# Redesigning a nanobody against a Bradyrhizobium DUF309 protein

The target is a DUF309 domain-containing protein from Bradyrhizobium.

Target sequence: MEGLRGPLPHLRYGLALNDRGYFWESQEVLEAVWAAAPQGGRERILLRACIQIANANLRLRMQKAHSAARLFGDALGELRSLTSRKAAPAGDGFVESFPIPALTALLQAKLGRPQLSKADWIAISAIVRS

Starting nanobody, numbered sequentially: QVQLQESGGGLVQAGGSLRLSCTVSGRFFGRGVVGWFRQAAGKGREFVAAMSISLGRTYHTDSVKGRFTISKDSAKNTMYLQMNSLKPEDTAVYYCAHALSVLDVTKPEKYENWGQGTQVTVSS

A model of the two together, with the target as the first chain:
Amino acid sequence: MEGLRGPLPHLRYGLALNDRGYFWESQEVLEAVWAAAPQGGRERILLRACIQIANANLRLRMQKAHSAARLFGDALGELRSLTSRKAAPAGDGFVESFPIPALTALLQAKLGRPQLSKADWIAISAIVRS
Amino acid sequence: QVQLQESGGGLVQAGGSLRLSCTVSGRFFGRGVVGWFRQAAGKGREFVAAMSISLGRTYHTDSVKGRFTISKDSAKNTMYLQMNSLKPEDTAVYYCAHALSVLDVTKPEKYENWGQGTQVTVSS
């Protein structure tokens, strides 16, 4: 598996778990993709953001809106650091094709609300497919 | 809610060993990270070791790496910290804690549930 395509199928699976409401399981799968990603690469930053979003979704389900807002803010910070960092000369795998501006805008919109609710969870896989 | 109880602390000579236990109760379904922290007199809580429960990934601070081993017994809902080659600077109250996060497991603010602590004293 690893020698054929690297981490992309597991990335997709982890994001799909989030969108299906398996927010904790999404974090576990995405953390495994993170561990296999190059140290110091933009892949790890993107994966941290996705993990924080999945955790925020879990916190919203637990009715912990303040914790979810903090995690959305952390994810936004990670994504902003990606847009200021230069890609590797050979590219950076799944990061180059990831819709970072769309996800950034959605996080900004959620954090602009006066109060988050259970309905404010973020579907990540849906954004990637659009 | 998750409750945690530490046991196994005590007085031991330098070079000796202890095994700490952290029994988890409540609605804990094998999710999250269990971490061990320690607090020496007059200091803050510092990270010692952690385990991602379902994946079994372990983390250790540099000063205990190779000497401390974290493990679990899922049938007993118990996490263990095996401490070998103990040094006087390992003297502290040891806490286990639980977090619903796979990130930043060395940071105590990520942990939402804490045990009461068990004293470990290492004499020279």
């Amino acid at each position: 598996m690893e020698g054929l395509r690297g981490p992309l199928p597991h990335l997709r699976y982890g994001l799909a778990l989030n969108d299906r409401g398996y927010f904790w399981e999404s974090q576990e799968v995405l953390e495994a993709v993170w561990a296999a990603a190059p140290q110091g690469g933009r892949e790890r930053i993107l994966l941290r953001a996705c993990i924080q979003i999945a955790n925020a979704n879990l916190r919203l389900r637990m009715q912990k809106a303040h914790s979810a807002a903090r995690l959305f803010g952390d994810a936004l910070g990670e994504l902003r650091s990606l847009t200021s960092r230069k890609a590797a000369p050979a590219g950076d795998g799944f990061v180059e094709s990831f819709p970072i501006p769309a996800l950034t805008a959605l996080l900004q919109a959620k954090l602009g609300r006066p109060q988050l609710s259970k309905a404010d969870w973020i579907a990540i896989s849906a954004i990637v497919r659009s | 809610q998750v409750q945690l109880q530490e046991s196994g602390g005590g007085l031991v000579q330098a070079g000796g060993s202890l095994r700490l236990s952290c029994t988890v109760s409540g609605r804990f379904f094998g999710r999250g990270v269990v971490g061990w922290f320690r607090q020496a007199a007059g200091k803050g809580r510092e990270f010692v070791a952690a385990m991602s429960i379902s994946l079994g990934r372990t983390y250790h601070t540099d000063s205990v790496k190779g000497r401390f081993t974290i493990s679990k017994d899922s049938a007993k809902n118990t996490m263990y910290l095996q401490m070998n080659s103990l040094k006087p600077e390992d003297t502290a109250v040891y806490y286990c804690a639980h977090a619903l996060s796979v990130l930043d497991v060395t940071k105590p603010e990520k942990y939402e549930n804490w045990g009461q602590g068990t004293q470990v004293t290492v004499s020279s």

All structures and binding effects here are computed, not measured, and may be mistaken.

## Serine 54 to glutamate, serine 101 to asparagine, aspartate 104 to arginine

We begin in the binder's loops. Ser54 hydrogen-bonds to target Glu28, Ser101 grazes the surface, and Asp104 forms a salt bridge with target Arg48.

Predicted affinity falls sharply, and no reliable pose emerges. Both new charges would face like charges, so repulsion is plausible.

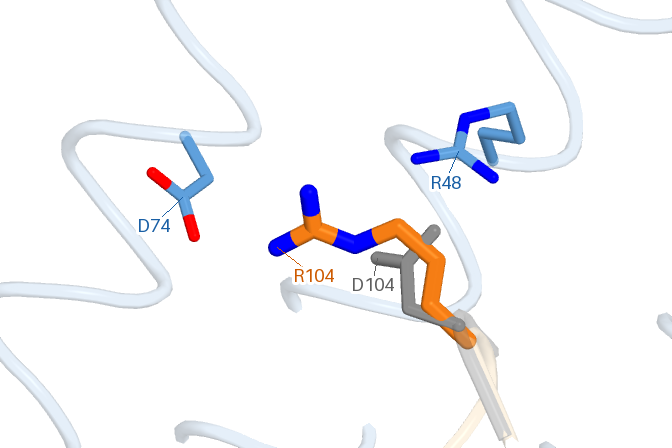
Aspartate 104 to arginine, overlaid on the earlier pose near target Arg48 and Asp74, with old side chains gray, new ones orange and target residues blue. The close-ups each come from a single predicted structure, whose polar contacts are dashed; the description keeps to bonds found in a majority of the models.

## Glycine 32 to asparagine, serine 54 to glutamine

Gly32 brushes target Trp24, while Ser54 has its bond to target Glu28.

This variant is predicted to bind more weakly. Gln54 loses that bond, and binder Leu100 loses its backbone hydrogen bonds. The longer side chains may displace the loops.

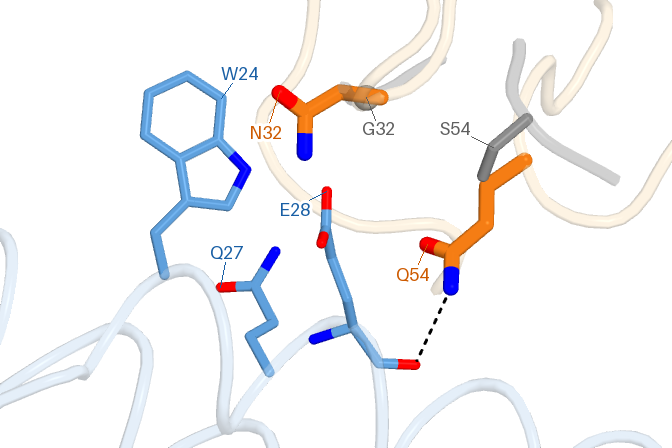
Glycine 32 to asparagine and serine 54 to glutamine near target Trp24, Gln27 and Glu28, with the old binder overlaid on the new pose.

## Leucine 100 to isoleucine, glutamate 112 to leucine

Leu100 rests against target Met62, its backbone bonding to target Asn55 and Arg59. Glu112 pairs with that same arginine.

The substitutions are computed to be unfavorable. Ile100 shifts toward target Trp24 and Leu58, and the salt bridge disappears, a loss the new contacts apparently cannot repay.

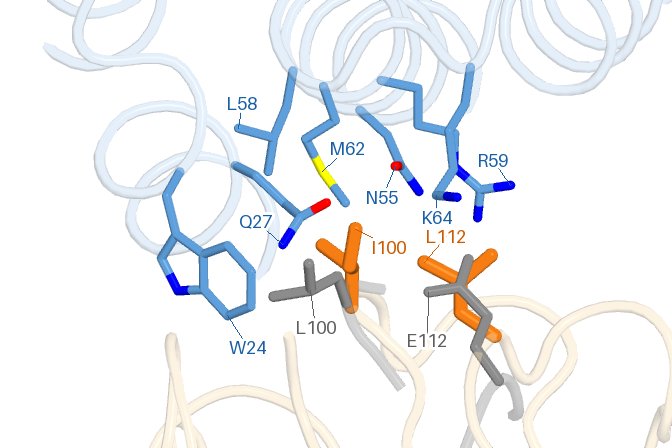
Leucine 100 to isoleucine and glutamate 112 to leucine near target Trp24, Leu58 and Arg59.

## Glycine 32 to threonine, leucine 100 to glutamine

Gly32 lies beside target Trp24, and Leu100 covers target Met62.

Here predicted affinity drops steeply, leaving no dependable pose. A polar amide probably suits methionine poorly, though threonine could also crowd its loop.

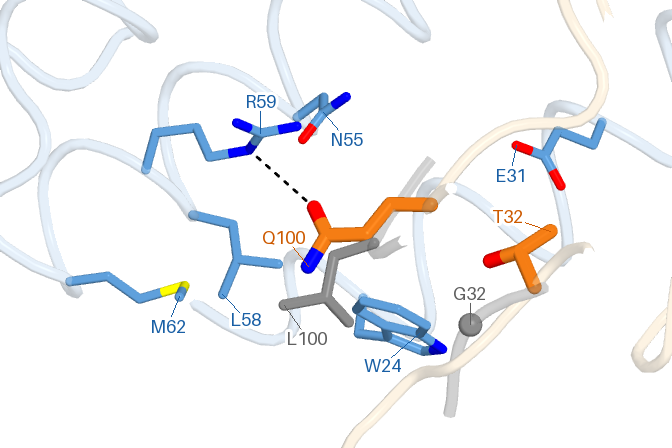
Glycine 32 to threonine and leucine 100 to glutamine near target Trp24 and Met62.

## Leucine 55 to glycine, arginine 57 to glutamate, leucine 103 to valine

Leu55 leans on target Glu28, Arg57 pairs with target Glu31, and Leu103 nestles among target Arg48, Ile51 and Gln52.

The combination is computed to be strongly unfavorable, with no credible pose. Shrinking both leucines likely sacrifices packing, while Glu57 would confront another acid.

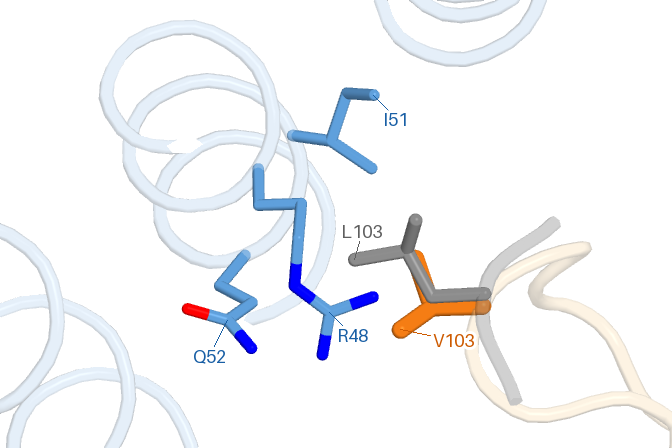
Leucine 103 to valine, overlaid on the earlier pose near target Arg48, Ile51 and Gln52.

## Serine 54 to asparagine, valine 102 to asparagine

Ser54 bonds to target Glu28. Val102 sits among target Trp24, Gln27, Glu31 and Ile51.

The variant is predicted to bind far more weakly, and its placement is uncertain. Burying an amide against tryptophan and isoleucine may be costly.

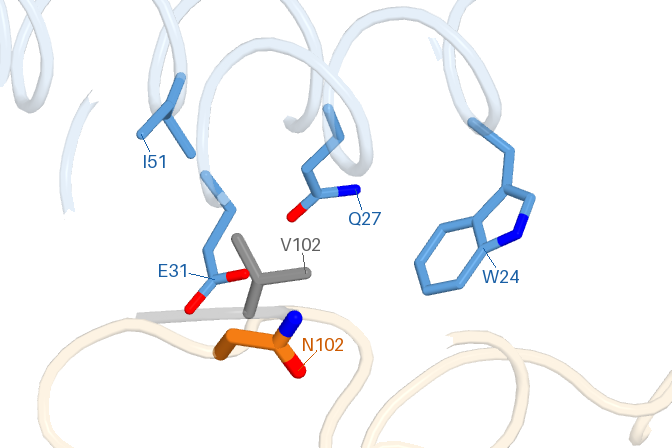
Valine 102 to asparagine among target Trp24, Gln27, Glu31 and Ile51.

## Arginine 31 to isoleucine, leucine 100 to phenylalanine

Arg31 lies against target Trp24 and forms a salt bridge with target Glu25. Leu100 contacts target Asn55, Arg59 and Met62.

Predicted affinity rises, making this the incumbent. Ile31 packs against target Trp24 and Leu58, while Phe100 spans target Leu58, Arg59 and Met62. The backbones of Phe100 and Val102 now bond to target Gln27. Broader nonpolar coverage seems to outweigh the lost salt bridge, though we cannot separate the two substitutions.

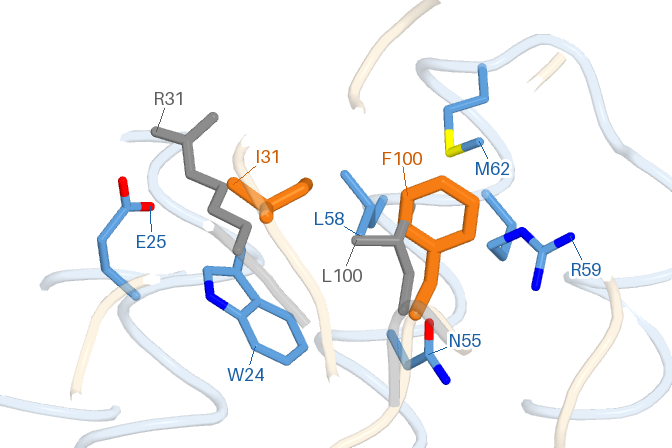
Arginine 31 to isoleucine and leucine 100 to phenylalanine near target Trp24, Leu58 and Met62.

## Glycine 32 to valine, valine 33 to proline, valine 102 to glutamate

Gly32 and Val33 skim target Trp24, while Val102 packs between target residues including Glu28, Glu31 and Ile51.

Against the new incumbent, predicted affinity plunges and no convincing pose remains. Glu102 would bring negative charge beside target acids, and proline may distort CDR1.

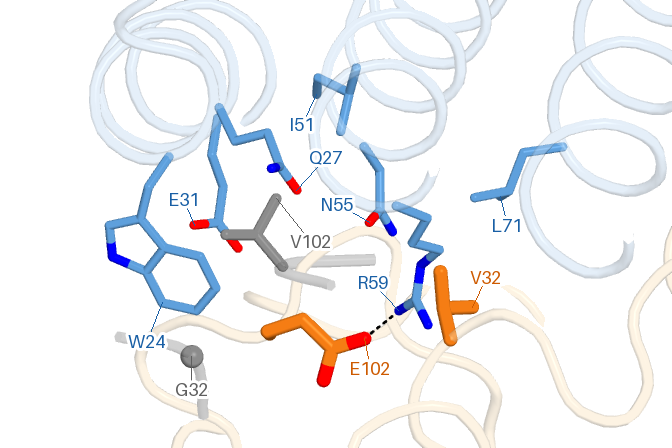
Valine 102 to glutamate and glycine 32 to valine near target Trp24, Glu31 and Ile51.

## Leucine 103 to lysine, aspartate 104 to proline

Both binder residues meet target Arg48, leucine through packing and aspartate through charge.

This pair is computed to be highly unfavorable, and the pose is unresolved. Removing the acid and adding lysine probably turns attraction into repulsion.

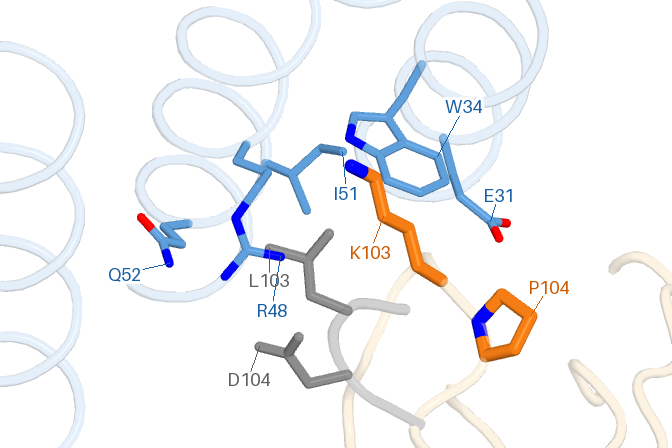
Leucine 103 to lysine and aspartate 104 to proline, overlaid on the earlier pose near target Arg48, Ile51 and Gln52.

## Glycine 30 to serine, tyrosine 59 to arginine, valine 105 to isoleucine

Of these binder residues, only Tyr59 has a steady contact, a hydrogen bond to target Glu31.

The variant is predicted to bind more tightly and becomes the incumbent. None of the new side chains holds a lasting contact, and binder Arg57 and Phe100 lose some interactions. The contacts do not explain this gain.

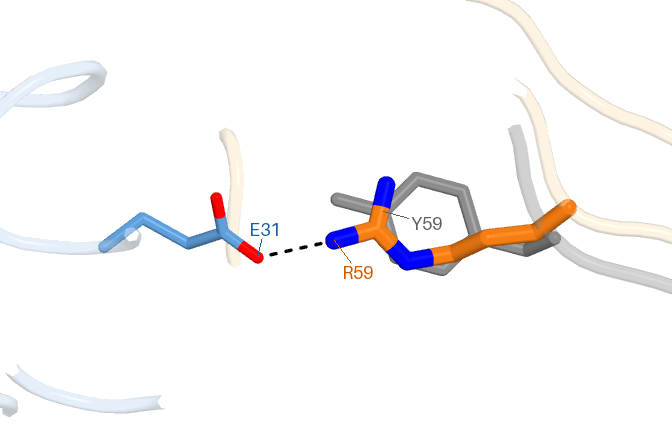
Tyrosine 59 to arginine near target Glu31.

## Arginine 59 to lysine, phenylalanine 100 to threonine

The binder's Arg59 has no stable partner, whereas Phe100 covers target Leu58 and Met62.

Predicted affinity falls. Lys59 is also unpartnered, while Thr100 keeps those contacts and hydrogen-bonds to the target's Arg59. Its smaller side chain may simply bury less nonpolar surface.

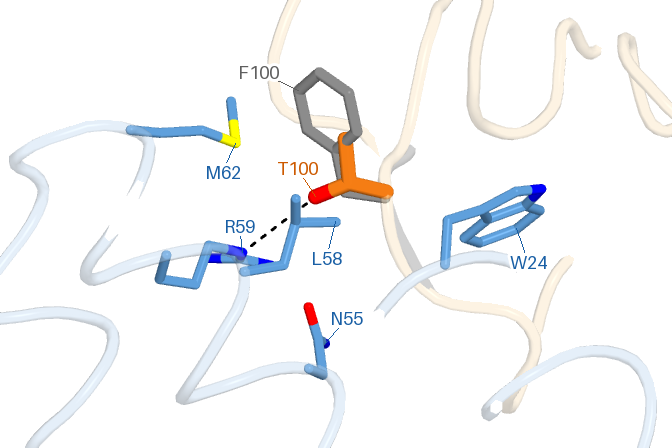
Phenylalanine 100 to threonine near target Leu58, Arg59 and Met62.

## Serine 54 to glycine, isoleucine 105 to valine

Ser54 now hydrogen-bonds to target Trp24 and Glu28, and Ile105 has no persistent contact.

These substitutions are computed to be favorable, and we carry both forward. Gly54 only grazes those residues, but binder Arg57 regains its packing against target Glu31. Perhaps glycine lets CDR2 settle, although restoring Val105 could contribute.

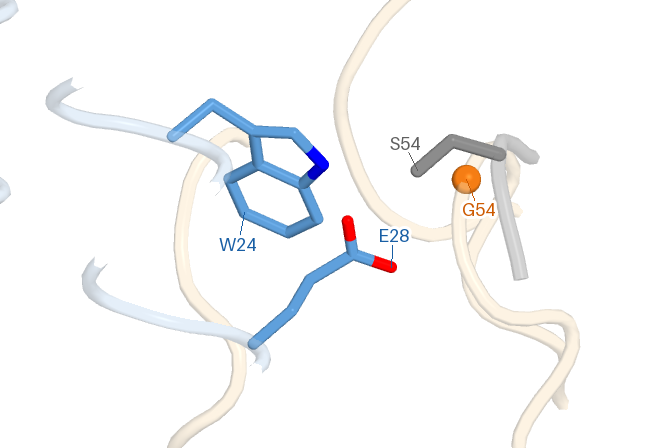
Serine 54 to glycine near target Trp24 and Glu28.

## Glycine 32 to aspartate, arginine 57 to lysine

Gly32 borders target Trp24, and Arg57 engages target Glu31 through packing and a salt bridge.

Predicted affinity falls a long way. The nanobody adopts a different pose in which neither new residue holds a contact. Positive charge alone may not replace arginine, or Asp32 may disrupt the fit.

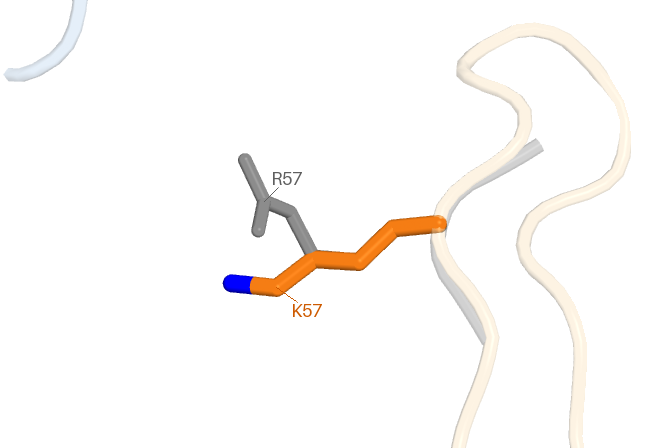
Arginine 57 to lysine, with the old binder overlaid on the new pose and no target residue close enough to draw.

## Isoleucine 31 to arginine, phenylalanine 100 to leucine

Ile31 touches target Trp24 and Leu58, while Phe100 packs across target Leu58, Arg59 and Met62.

With the starting residues restored, the nanobody is predicted to bind more weakly. Arg31 misses target Leu58, and Leu100 trades a backbone bond to target Gln27 for one to Asn55. This again suggests that the more hydrophobic pair fits better.

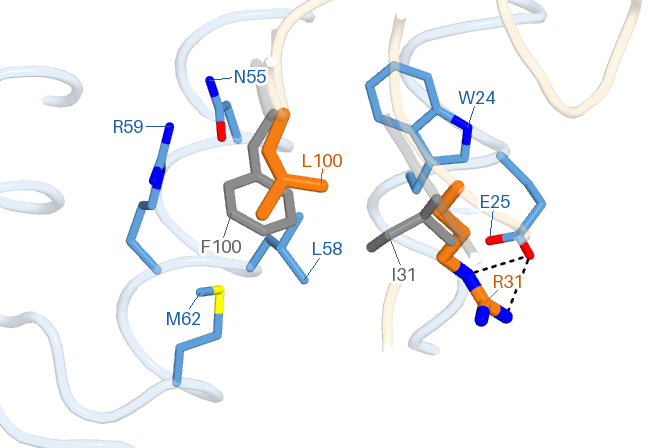
Isoleucine 31 to arginine and phenylalanine 100 to leucine near target Trp24, Leu58 and Met62.

## Serine 101 to tyrosine, leucine 103 to isoleucine, glutamate 112 to serine

Ser101 lightly touches target Trp24, Gln27 and Asn55. Leu103 lies against target Ile51, and Glu112 pairs with target Arg59.

The variant is predicted to bind much more weakly, without a trustworthy pose. Crowding by tyrosine, altered branching and a missing salt bridge are all possible causes.

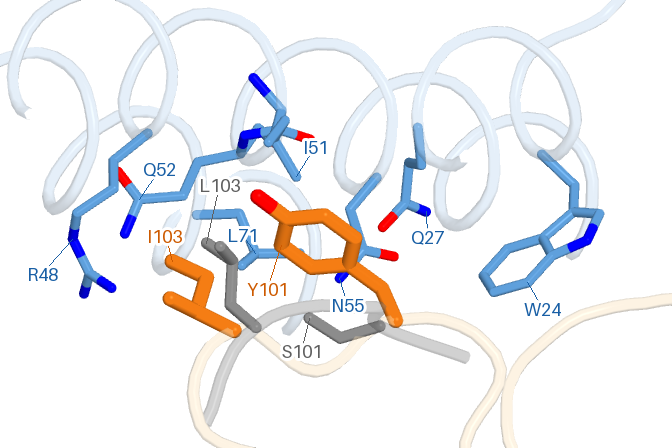
Serine 101 to tyrosine and leucine 103 to isoleucine, overlaid on the earlier pose near target Trp24, Ile51 and Asn55.

## Phenylalanine 28 to aspartate, glycine 32 to serine, phenylalanine 100 to leucine

Both binder phenylalanines press against target Met62, and Gly32 sits near target Trp24.

We see a large fall in predicted affinity. Asp28 loses contact, and neither Leu100 nor binder Ile31 packs against target Leu58. Uncovering this nonpolar patch is the likely cost.

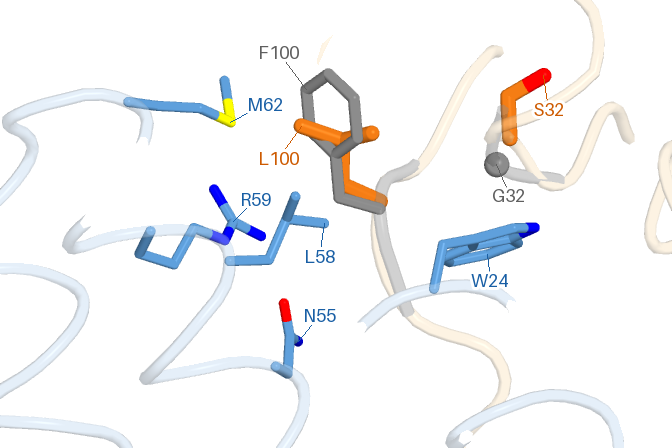
Phenylalanine 100 to leucine and glycine 32 to serine near target Trp24, Leu58 and Met62.

## Valine 33 to methionine, arginine 57 to tryptophan, valine 102 to tryptophan

Val33 and Val102 both pack against target Trp24, while Arg57 pairs with target Glu31.

The set is computed to be very unfavorable, and no clear pose survives. Tryptophan probably overfills the site of Val102, and the salt bridge can no longer form.

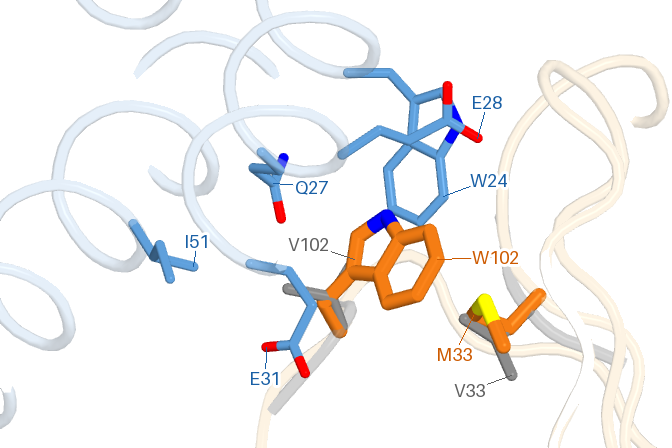
Valine 102 to tryptophan and valine 33 to methionine near target Trp24, Gln27 and Ile51.

## What this target wants

The best design carries Ser30, Ile31, Gly54, Arg59 and Phe100. It is predicted to bind far more tightly than the start, with a confidently modelled interface.

Final sequence: QVQLQESGGGLVQAGGSLRLSCTVSGRFFSIGVVGWFRQAAGKGREFVAAMSIGLGRTRHTDSVKGRFTISKDSAKNTMYLQMNSLKPEDTAVYYCAHAFSVLDVTKPEKYENWGQGTQVTVSS

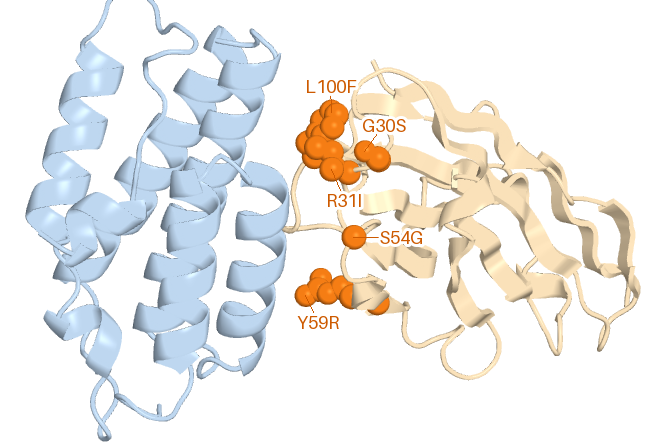
The final complex, with the target pale blue, the binder pale orange and side chains that differ from the start as orange spheres.

The predictions favor nonpolar coverage of target Trp24, Leu58 and Met62, supplied by binder Phe28, Ile31, Val33 and Phe100. They favor a compact hydrophobic residue at binder position 102 and leucine at 103, both against target Ile51, with backbone bonds from positions 100 and 102 to target Gln27.

Around that core, they favor matched charges: binder Arg57 with target Glu31, Asp104 with target Arg48, and Glu112 with target Arg59. Binder Leu55 stays against target Glu28, and glycine fares best at binder positions 32 and 54.

They argue against facing like charges, polar replacements in the hydrophobic core, and extra bulk at binder positions 32 and 102. Every variant combines substitutions, so each single-position preference remains an inference.